Antibody binding to a Microbacterium antibiotic biosynthesis monooxygenase

The binder covers a surface of antibiotic biosynthesis monooxygenase, from an unclassified Microbacterium, where a helical stretch runs through a loop into a strand. This surface mixes charged side chains with small nonpolar ones. The binder is an antibody Fv, with residues numbered sequentially along each chain rather than by an antibody scheme. Every structure and binding outcome here is a computational prediction, not a measurement.

Target sequence: MTPLSLTVGATVIWVQLRVRPAEEARFRAAAATLAERSLAEEVGCLQYDVVSLDEASCRYSIYEVYADEAALAAHRAAPHYAEWEAMAPSFFEEGGASIRIGVRMVPPSV

Starting design: VH: QVQLVQSGAEVKKPGASVKVSCKASGYTFTDFDMNWVRQAPGQGLEWMGLIIPFSGKTNYAQKLQGRVTMTTDTSTSTAYMELRSLRSDDTAVYYCARLDHIIYSLYWGQGTLVTVSS VL: DIQMTQSPSSLSASVGDRVTITCKASQNVYIRLGWYQQKPGKAPKRLIYSAKYLSSGVPSRFSGSGSGTEFTLTISNLQPEDFATYYCQQSSSTPITFGQGTKLEIK

A model of the two together, with the target as the first chain:
Amino acid sequence: MTPLSLTVGATVIWVQLRVRPAEEARFRAAAATLAERSLAEEVGCLQYDVVSLDEASCRYSIYEVYADEAALAAHRAAPHYAEWEAMAPSFFEEGGASIRIGVRMVPPSV
Amino acid sequence: QVQLVQSGAEVKKPGASVKVSCKASGYTFTDFDMNWVRQAPGQGLEWMGLIIPFSGKTNYAQKLQGRVTMTTDTSTSTAYMELRSLRSDDTAVYYCARLDHIIYSLYWGQGTLVTVSS
Amino acid sequence: DIQMTQSPSSLSASVGDRVTITCKASQNVYIRLGWYQQKPGKAPKRLIYSAKYLSSGVPSRFSGSGSGTEFTLTISNLQPEDFATYYCQQSSSTPITFGQGTKLEIK
């Protein structure tokens, strides 16, 4: 089990999304691929949760944890991120996606 | 709809300070970075820095370090940029611009002309 | 810092022409690029986001393409109201940087 001591001061990304209904199936497939490859291929990606908030309104949240800012930078330079990035603008209208960035203060219990 | 409404034009003397406001509406203020960009007469666009309203963290252009302060008041959804020790070459239109990190897009305020003259 | 270089710095064209403006980044910016139109005395107006997506209300005669380090803005069927200065802008890293601008004059 990876020691969660790496999450002290970890960089946290919290994303809120309104997905176009016509694009929802494509979004779900693309988000799943991004989450899977991020966790499998990035040493510094510690957590990647894609959450459905309201099925009827196509609202989602993504919670991401990176070991530090360098790990976040590596995520944004990764090939699987580039693939996501090429599709992502088609999933949302302007203002349909928002991001907060923070620092994890209390690590999860093991 | 997103709106960024800036304070009015100002005339200042060299050595003074100016504080420009940018009131945001139509979106959740703390969800996006606020950038400040200026444009001297007949010149291109120059990034001055940004503030992250959620945390208050700032990142300033190197040439302006020590002279610029960016702040926010989240209760009024307003960003501020203060430039001190004004010089004649600080004469410019000053813009606030919201950055959307997902679509890589700036949304611009109407601009504030600051004229610095002796 | 990522340097953005536009070419040409100015150009003249006639109504109905097709024009192309290029923007070169000193480093990979992926698709993290926008195109903006600025008319005298006005704030920049977003035309293109994420390299190729047209902003709402922008005529379909505008298009963007490219990724990585080289990007183009194309204006087809040029209209008198397209007289303006055009800027590219990267948001891949801070500082956010702009091309030096391309002034489009209509003959």

At the start, the light chain lies mainly against the target's helical stretch, including E85 and P89, while the heavy chain reaches the strand carrying S98 and R100. The starting design is the first running best.

1. The first mutant is heavy-chain D31T + D100T with light-chain Y53V. D31 hydrogen-bonds to and packs against target S98 and forms a salt bridge with target R100, while D100 only grazes target G95 and A97. Y53 rests on target P89 and hydrogen-bonds to the backbone of A86. Against the target, the mutant is predicted to perform far worse than the running best. No reliable bound structure emerges. Losing both a salt bridge and an aromatic surface could explain this, but the three substitutions cannot be separated.

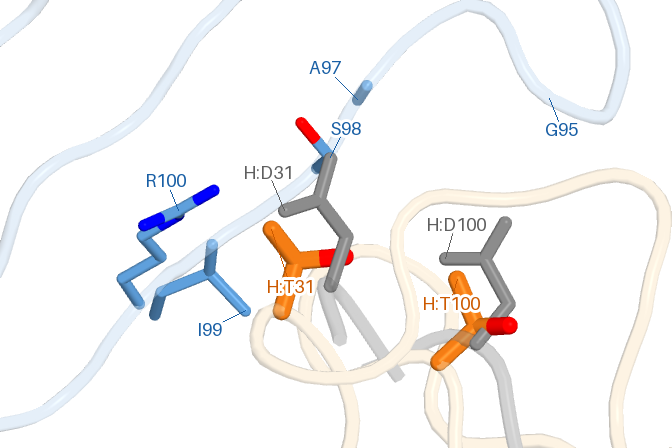
Heavy-chain D31T + D100T near target G95, A97, S98 and R100, with old side chains gray, new ones orange and target residues blue. Only one of the repeated predictions is pictured each time, with dashes for its possible hydrogen bonds; the discussion ignores those that don't recur across predictions.

2. Heavy-chain Y104P replaces a CDR-H3 tyrosine that hydrogen-bonds to target Y81 and E85 and packs against E85. Predicted binding is weakened relative to the running best, and the mutant's placement is uncertain. Proline can make neither side-chain hydrogen bond, and its constrained backbone may also distort the loop.

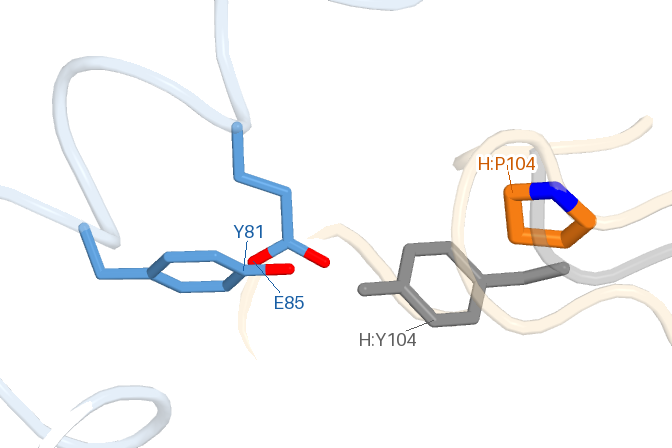
Heavy-chain Y104P with target Y81 and E85.

3. Next comes heavy-chain F32Y + D100H with light-chain Y30G. F32 packs against target S98, D100 brushes target G95 and A97, and Y30 lies on target A77. Computed against the running best, the outcome is negative for binding. There is no dependable complex to inspect. Glycine removes the side chain that covers A77, although either enlarged heavy-chain residue could also be responsible.

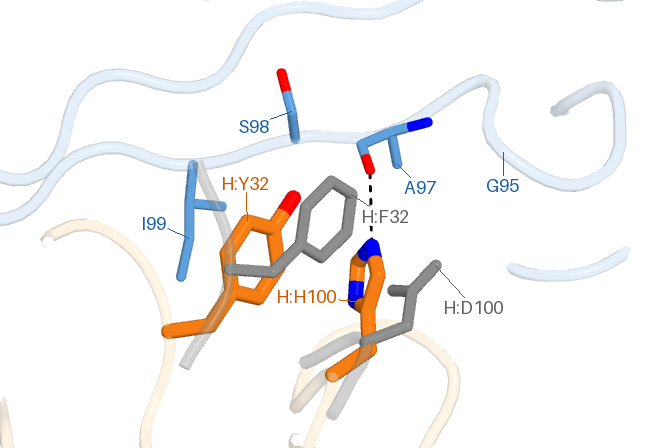
Heavy-chain F32Y + D100H beside target G95, A97, S98 and I99.

4. This mutant pairs heavy-chain T30D with light-chain R32Y. T30 hydrogen-bonds to target R100. R32 packs against target E85, forms a salt bridge with it and hydrogen-bonds to the backbone of target R76. With this pair, predicted binding comes out much weaker than for the running best, and no trustworthy pose is found. Aspartate might suit the target's R100, but tyrosine cannot supply a positive charge opposite E85, which is a plausible cost.

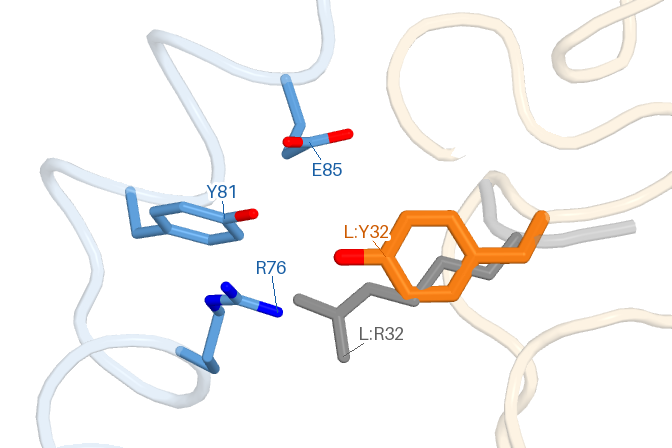
Light-chain R32Y with target R76, Y81 and E85.

5. Heavy-chain D31Q changes only the CDR-H1 aspartate that contacts target S98 and pairs with target R100. With D31Q, predicted binding weakens sharply, leaving the pose unresolved. Glutamine can still hydrogen-bond, but it is longer and neutral. This single substitution suggests that a short, acidic side chain matters here.

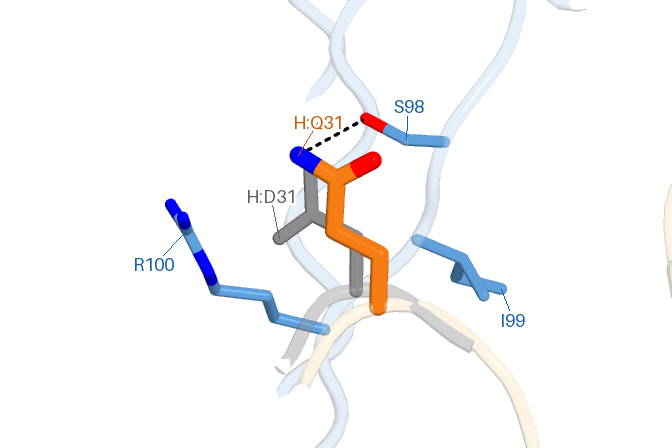
Heavy-chain D31Q with target S98, I99 and R100.

6. Heavy-chain F54A + I102Q is combined with light-chain Y30N. F54 packs against target R100, I102 against target F92, A97 and I99, and Y30 against target A77. The mutant is expected to perform worse against the target than the running best. Its contacts cannot be read with confidence. Two aromatic rings disappear and a polar amide is offered to a nonpolar patch, and any of these changes could contribute.

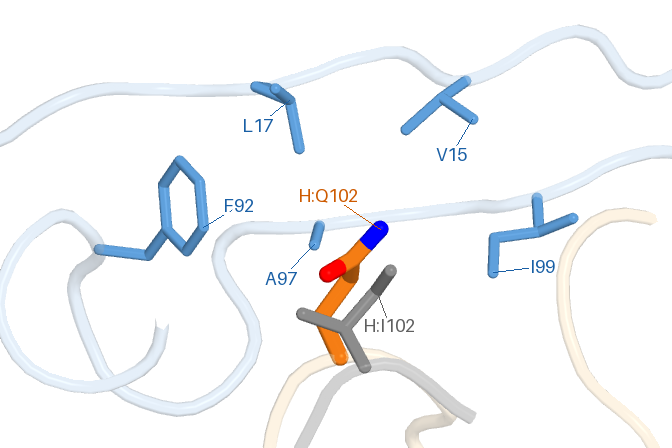
Heavy-chain I102Q among target V15, L17, F92, A97 and I99.

7. Here heavy-chain D100I + I102L accompanies light-chain I31K. D100 has only glancing contact with the target, I102 sits against target F92, A97 and I99, and I31 packs on target E85. Predicted binding is greatly weakened relative to the running best, with no credible pose. Lysine near a glutamate looks attractive, but it would also sit beside the positive light-chain R32. The two CDR-H3 substitutions might instead disturb the shape of that loop.

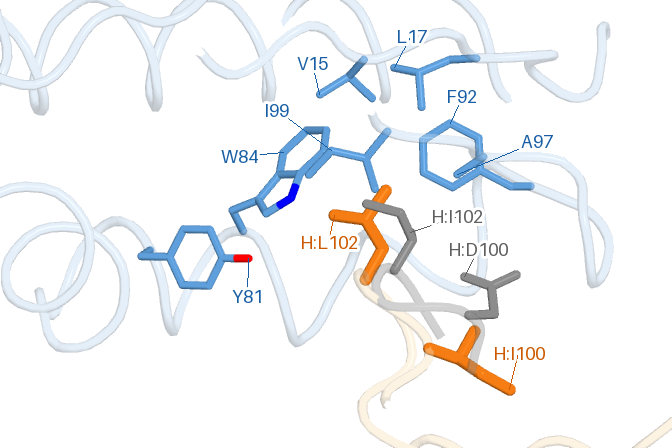
Heavy-chain D100I + I102L near target Y81, W84, F92, A97 and I99.

8. Heavy-chain I102A with light-chain I31V shortens two isoleucines, the first touching target F92, A97 and I99 and the second target E85. Computed against the running best, the outcome is positive for binding, and both substitutions are carried forward. A102 touches only target A97, while V31 still packs on E85. Light-chain Y53 gains contact with target S90. However, heavy-chain D31 and Y104 lose their hydrogen bonds to target S98 and Y81 respectively, and light-chain R32 comes close to the like charge of target R76. These contacts do not readily explain the gain. Smaller side chains may let the surfaces settle together, but neither substitution can be credited alone.

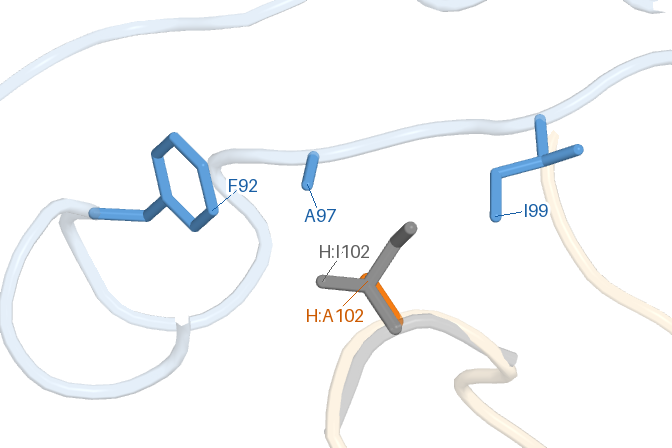
Heavy-chain I102A with target F92, A97 and I99.

9. The next mutant carries heavy-chain D31H with light-chain V31K + Y53M. D31 packs on target S98 and pairs with target R100, and V31 touches target E85. Y53 covers target P89 and S90 and hydrogen-bonds to the A86 backbone. With these substitutions, predicted binding comes out far weaker than for the running best. No convincing complex forms in the model. The missing acidic charge is a likely contributor, in keeping with D31Q, though the lysine and the lost ring may add to it.

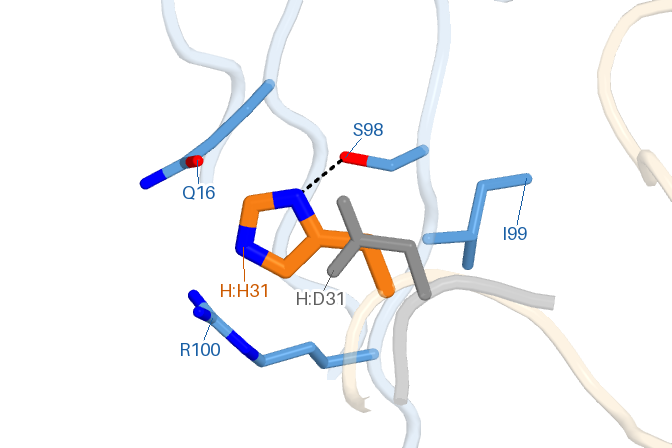
Heavy-chain D31H with target Q16, S98, I99 and R100.

10. Heavy-chain F54Y adds a hydroxyl to the CDR-H2 ring that packs against target R100. With F54Y, predicted binding improves, and this mutant becomes the running best. Y54 keeps the packing and adds a hydrogen bond to the backbone of target I101. The likely reason for the gain is that the hydroxyl reaches a new polar partner while the ring stays on the arginine.

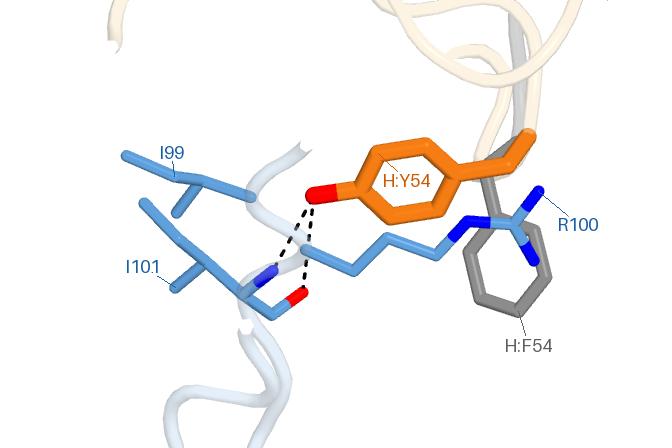
Heavy-chain F54Y with target I99, R100 and I101.

11. Heavy-chain F32H is paired with light-chain R32K. In the running best, F32 now packs on target G95, while R32 engages target E85 and the R76 backbone. Against the target, the mutant is predicted to perform much worse than the running best. H32 merely brushes target A97, and K32 keeps its packing and salt bridge with E85 but loses the backbone hydrogen bond. Heavy-chain I103 shifts from target P89 to E94, and heavy-chain Y104 shifts its packing from E85 to P89. Light-chain V31 also reaches P89, and light-chain Y30 leaves target A77. Keeping the charge is evidently not enough in this pair; arginine's branched tip, the phenyl ring or both may hold the interface in register.

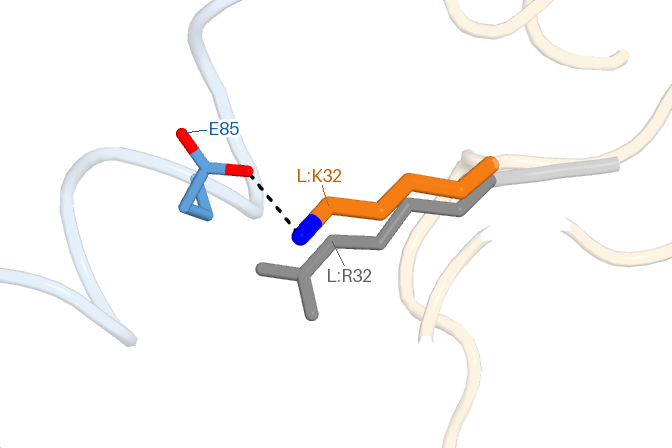
Light-chain R32K with target E85, the old binder overlaid on the new pose.

12. Heavy-chain F32Y + A102L enlarges the residues that touch target G95 and A97 respectively. Predicted binding is strongly weakened relative to the running best. Y32 only skims target A97 and S98. L102 packs against target A97, S98 and I99, but heavy-chain Y54 loses its hydrogen bond to target I101. The added bulk may shift the heavy chain along the strand, so that broader contact in one place costs a specific bond elsewhere.

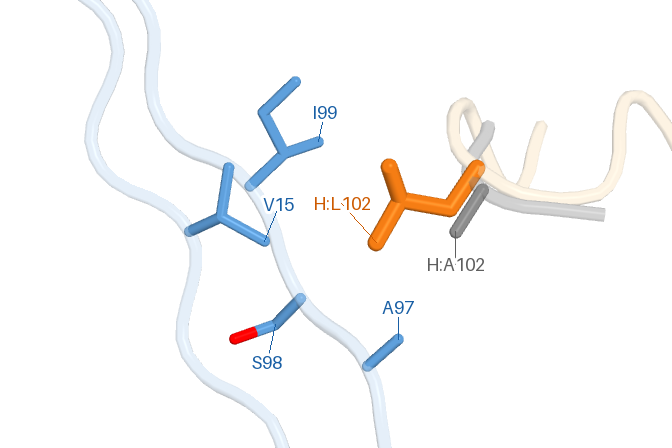
Heavy-chain A102L with target V15, A97, S98 and I99.

13. This mutant combines heavy-chain F32Y + Y54F with light-chain Y30K. F32 touches target G95, Y54 contacts target R100 and the I101 backbone, and Y30 covers target A77. Computed against the running best, the outcome is strongly negative for binding, and the pose is unreliable. Y54F undoes a substitution that was favorable alone, so it probably contributes. The other two may deepen the loss.

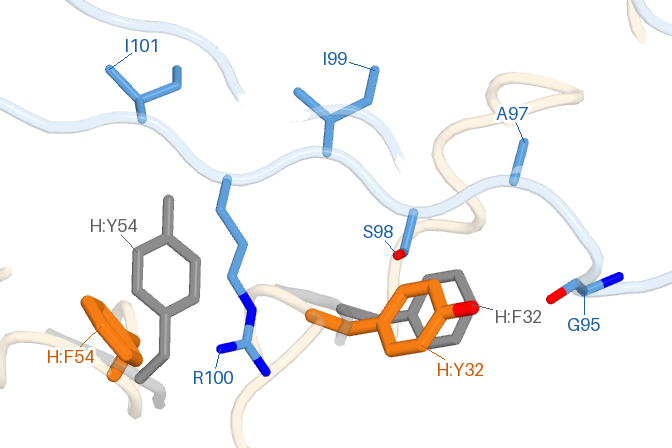
Heavy-chain F32Y + Y54F, overlaid on the earlier pose, near target G95, S98, R100 and I101.

14. Heavy-chain T30Y + D31R comes with light-chain Y30F. T30 and D31 both engage target R100, D31 also touches target S98, and Y30 rests on target A77. With these substitutions, binding is expected to be far weaker than for the running best. The model finds no secure placement. Arginine at heavy-chain position 31 would turn attraction to R100 into repulsion, which is a likely cause, though it is not tested alone.

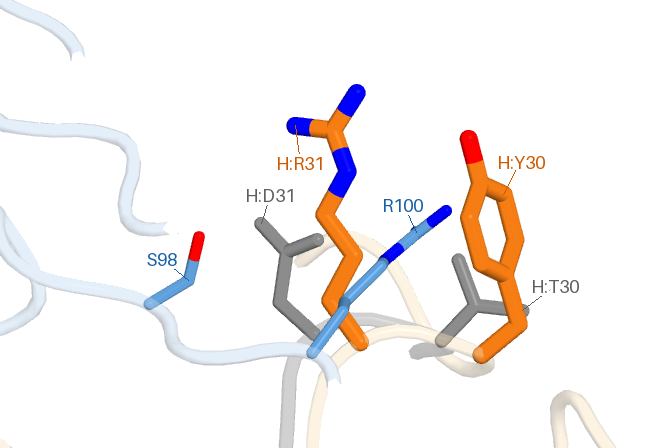
Heavy-chain T30Y + D31R, overlaid on the earlier pose, with target S98 and R100.

15. Heavy-chain I52T + K57N is joined by light-chain Y53F. Neither I52 nor K57 makes lasting contact with the target, whereas Y53 packs on target P89 and S90 and hydrogen-bonds to the A86 backbone. With these three substitutions, predicted binding improves, and all are carried forward. F53 keeps the packing without the hydrogen bond, and T52 and N57 likewise make no lasting contact. The ring therefore seems to matter more than its hydroxyl. The contacts leave the gain unexplained, and it could come from any of the three.

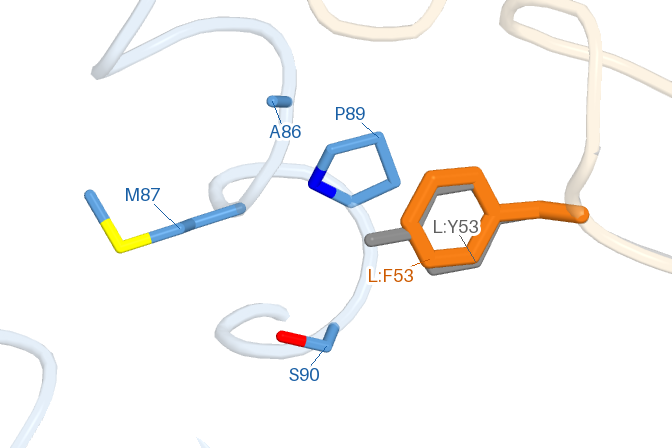
Light-chain Y53F with target A86, M87, P89 and S90.

16. Light-chain R32K + S92N changes the arginine that engages target E85 and the R76 backbone, along with a CDR-L3 serine that has no consistent target contact. Against the target, this mutant is predicted to perform far worse than the running best, and no reliable complex results. Lysine's failure to reach the R76 backbone in mutant 11 points to R32K as the likelier cause, though an indirect effect of S92N remains possible.

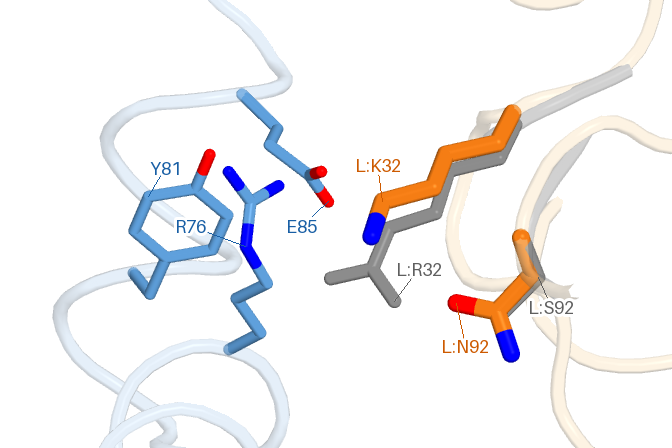
Light-chain R32K + S92N, overlaid on the earlier pose, near target R76, Y81 and E85.

17. Heavy-chain F32H is combined with light-chain R32K + S92N. F32 packs on target G95, R32 contacts target E85 and R76, and S92 makes no steady contact. Predicted binding is greatly weakened relative to the running best, again without a dependable pose. Histidine does not rescue the light-chain pair. R32K is the one substitution shared with mutants 11 and 16, which strengthens the suspicion against it without isolating it.

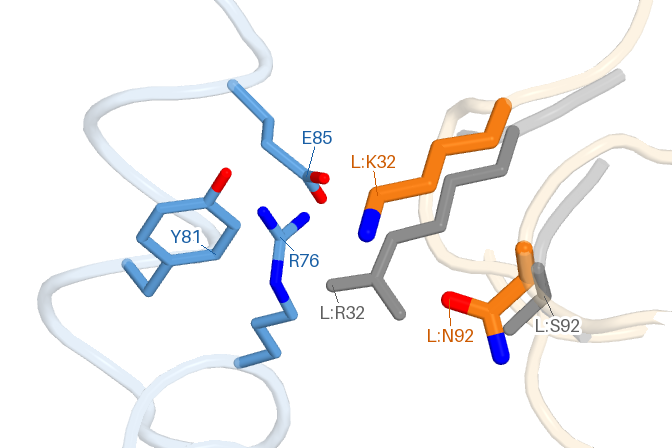
Light-chain R32K + S92N, overlaid on the earlier pose, with target R76, Y81 and E85.

The best design overall is mutant 15, which carries heavy-chain I52T + F54Y + K57N + I102A and light-chain I31V + Y53F. It is predicted to bind far better than the starting design, and its modelled interface is well defined.

Final design: VH: QVQLVQSGAEVKKPGASVKVSCKASGYTFTDFDMNWVRQAPGQGLEWMGLITPYSGNTNYAQKLQGRVTMTTDTSTSTAYMELRSLRSDDTAVYYCARLDHAIYSLYWGQGTLVTVSS VL: DIQMTQSPSSLSASVGDRVTITCKASQNVYVRLGWYQQKPGKAPKRLIYSAKFLSSGVPSRFSGSGSGTEFTLTISNLQPEDFATYYCQQSSSTPITFGQGTKLEIK

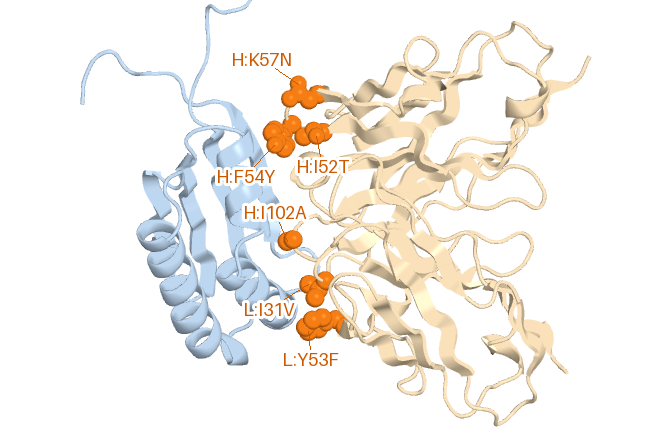
The whole final complex, with the target pale blue, the binder pale orange and side chains that differ from the start as orange spheres.

The predictions favor a binder that meets two oppositely charged target residues. Target R100 takes a short acidic partner at heavy-chain D31, a hydrogen bond from heavy-chain T30 and the ring of heavy-chain Y54, which also hydrogen-bonds to the target's I101 backbone. Target E85 takes a hydrogen bond from heavy-chain Y104 and a salt bridge from light-chain R32, which also reaches the target's R76 backbone. Light-chain R46 pairs with target E94, though this is never tested by substitution.

Around these polar contacts, the predictions favor nonpolar packing without excess bulk. Heavy-chain I103 and light-chain Y49 and F53 cover target P89, heavy-chain F32 meets target G95, and light-chain Y30 lies on target A77. Small side chains at heavy-chain 102 and light-chain 31 are favored as a pair. The clearest things to avoid are losing the acid at heavy-chain 31 and placing proline at heavy-chain 104. Replacing light-chain R32, even with lysine, or changing heavy-chain F32, heavy-chain D100 or light-chain Y30 also looks unfavorable, but that evidence comes only from combined substitutions.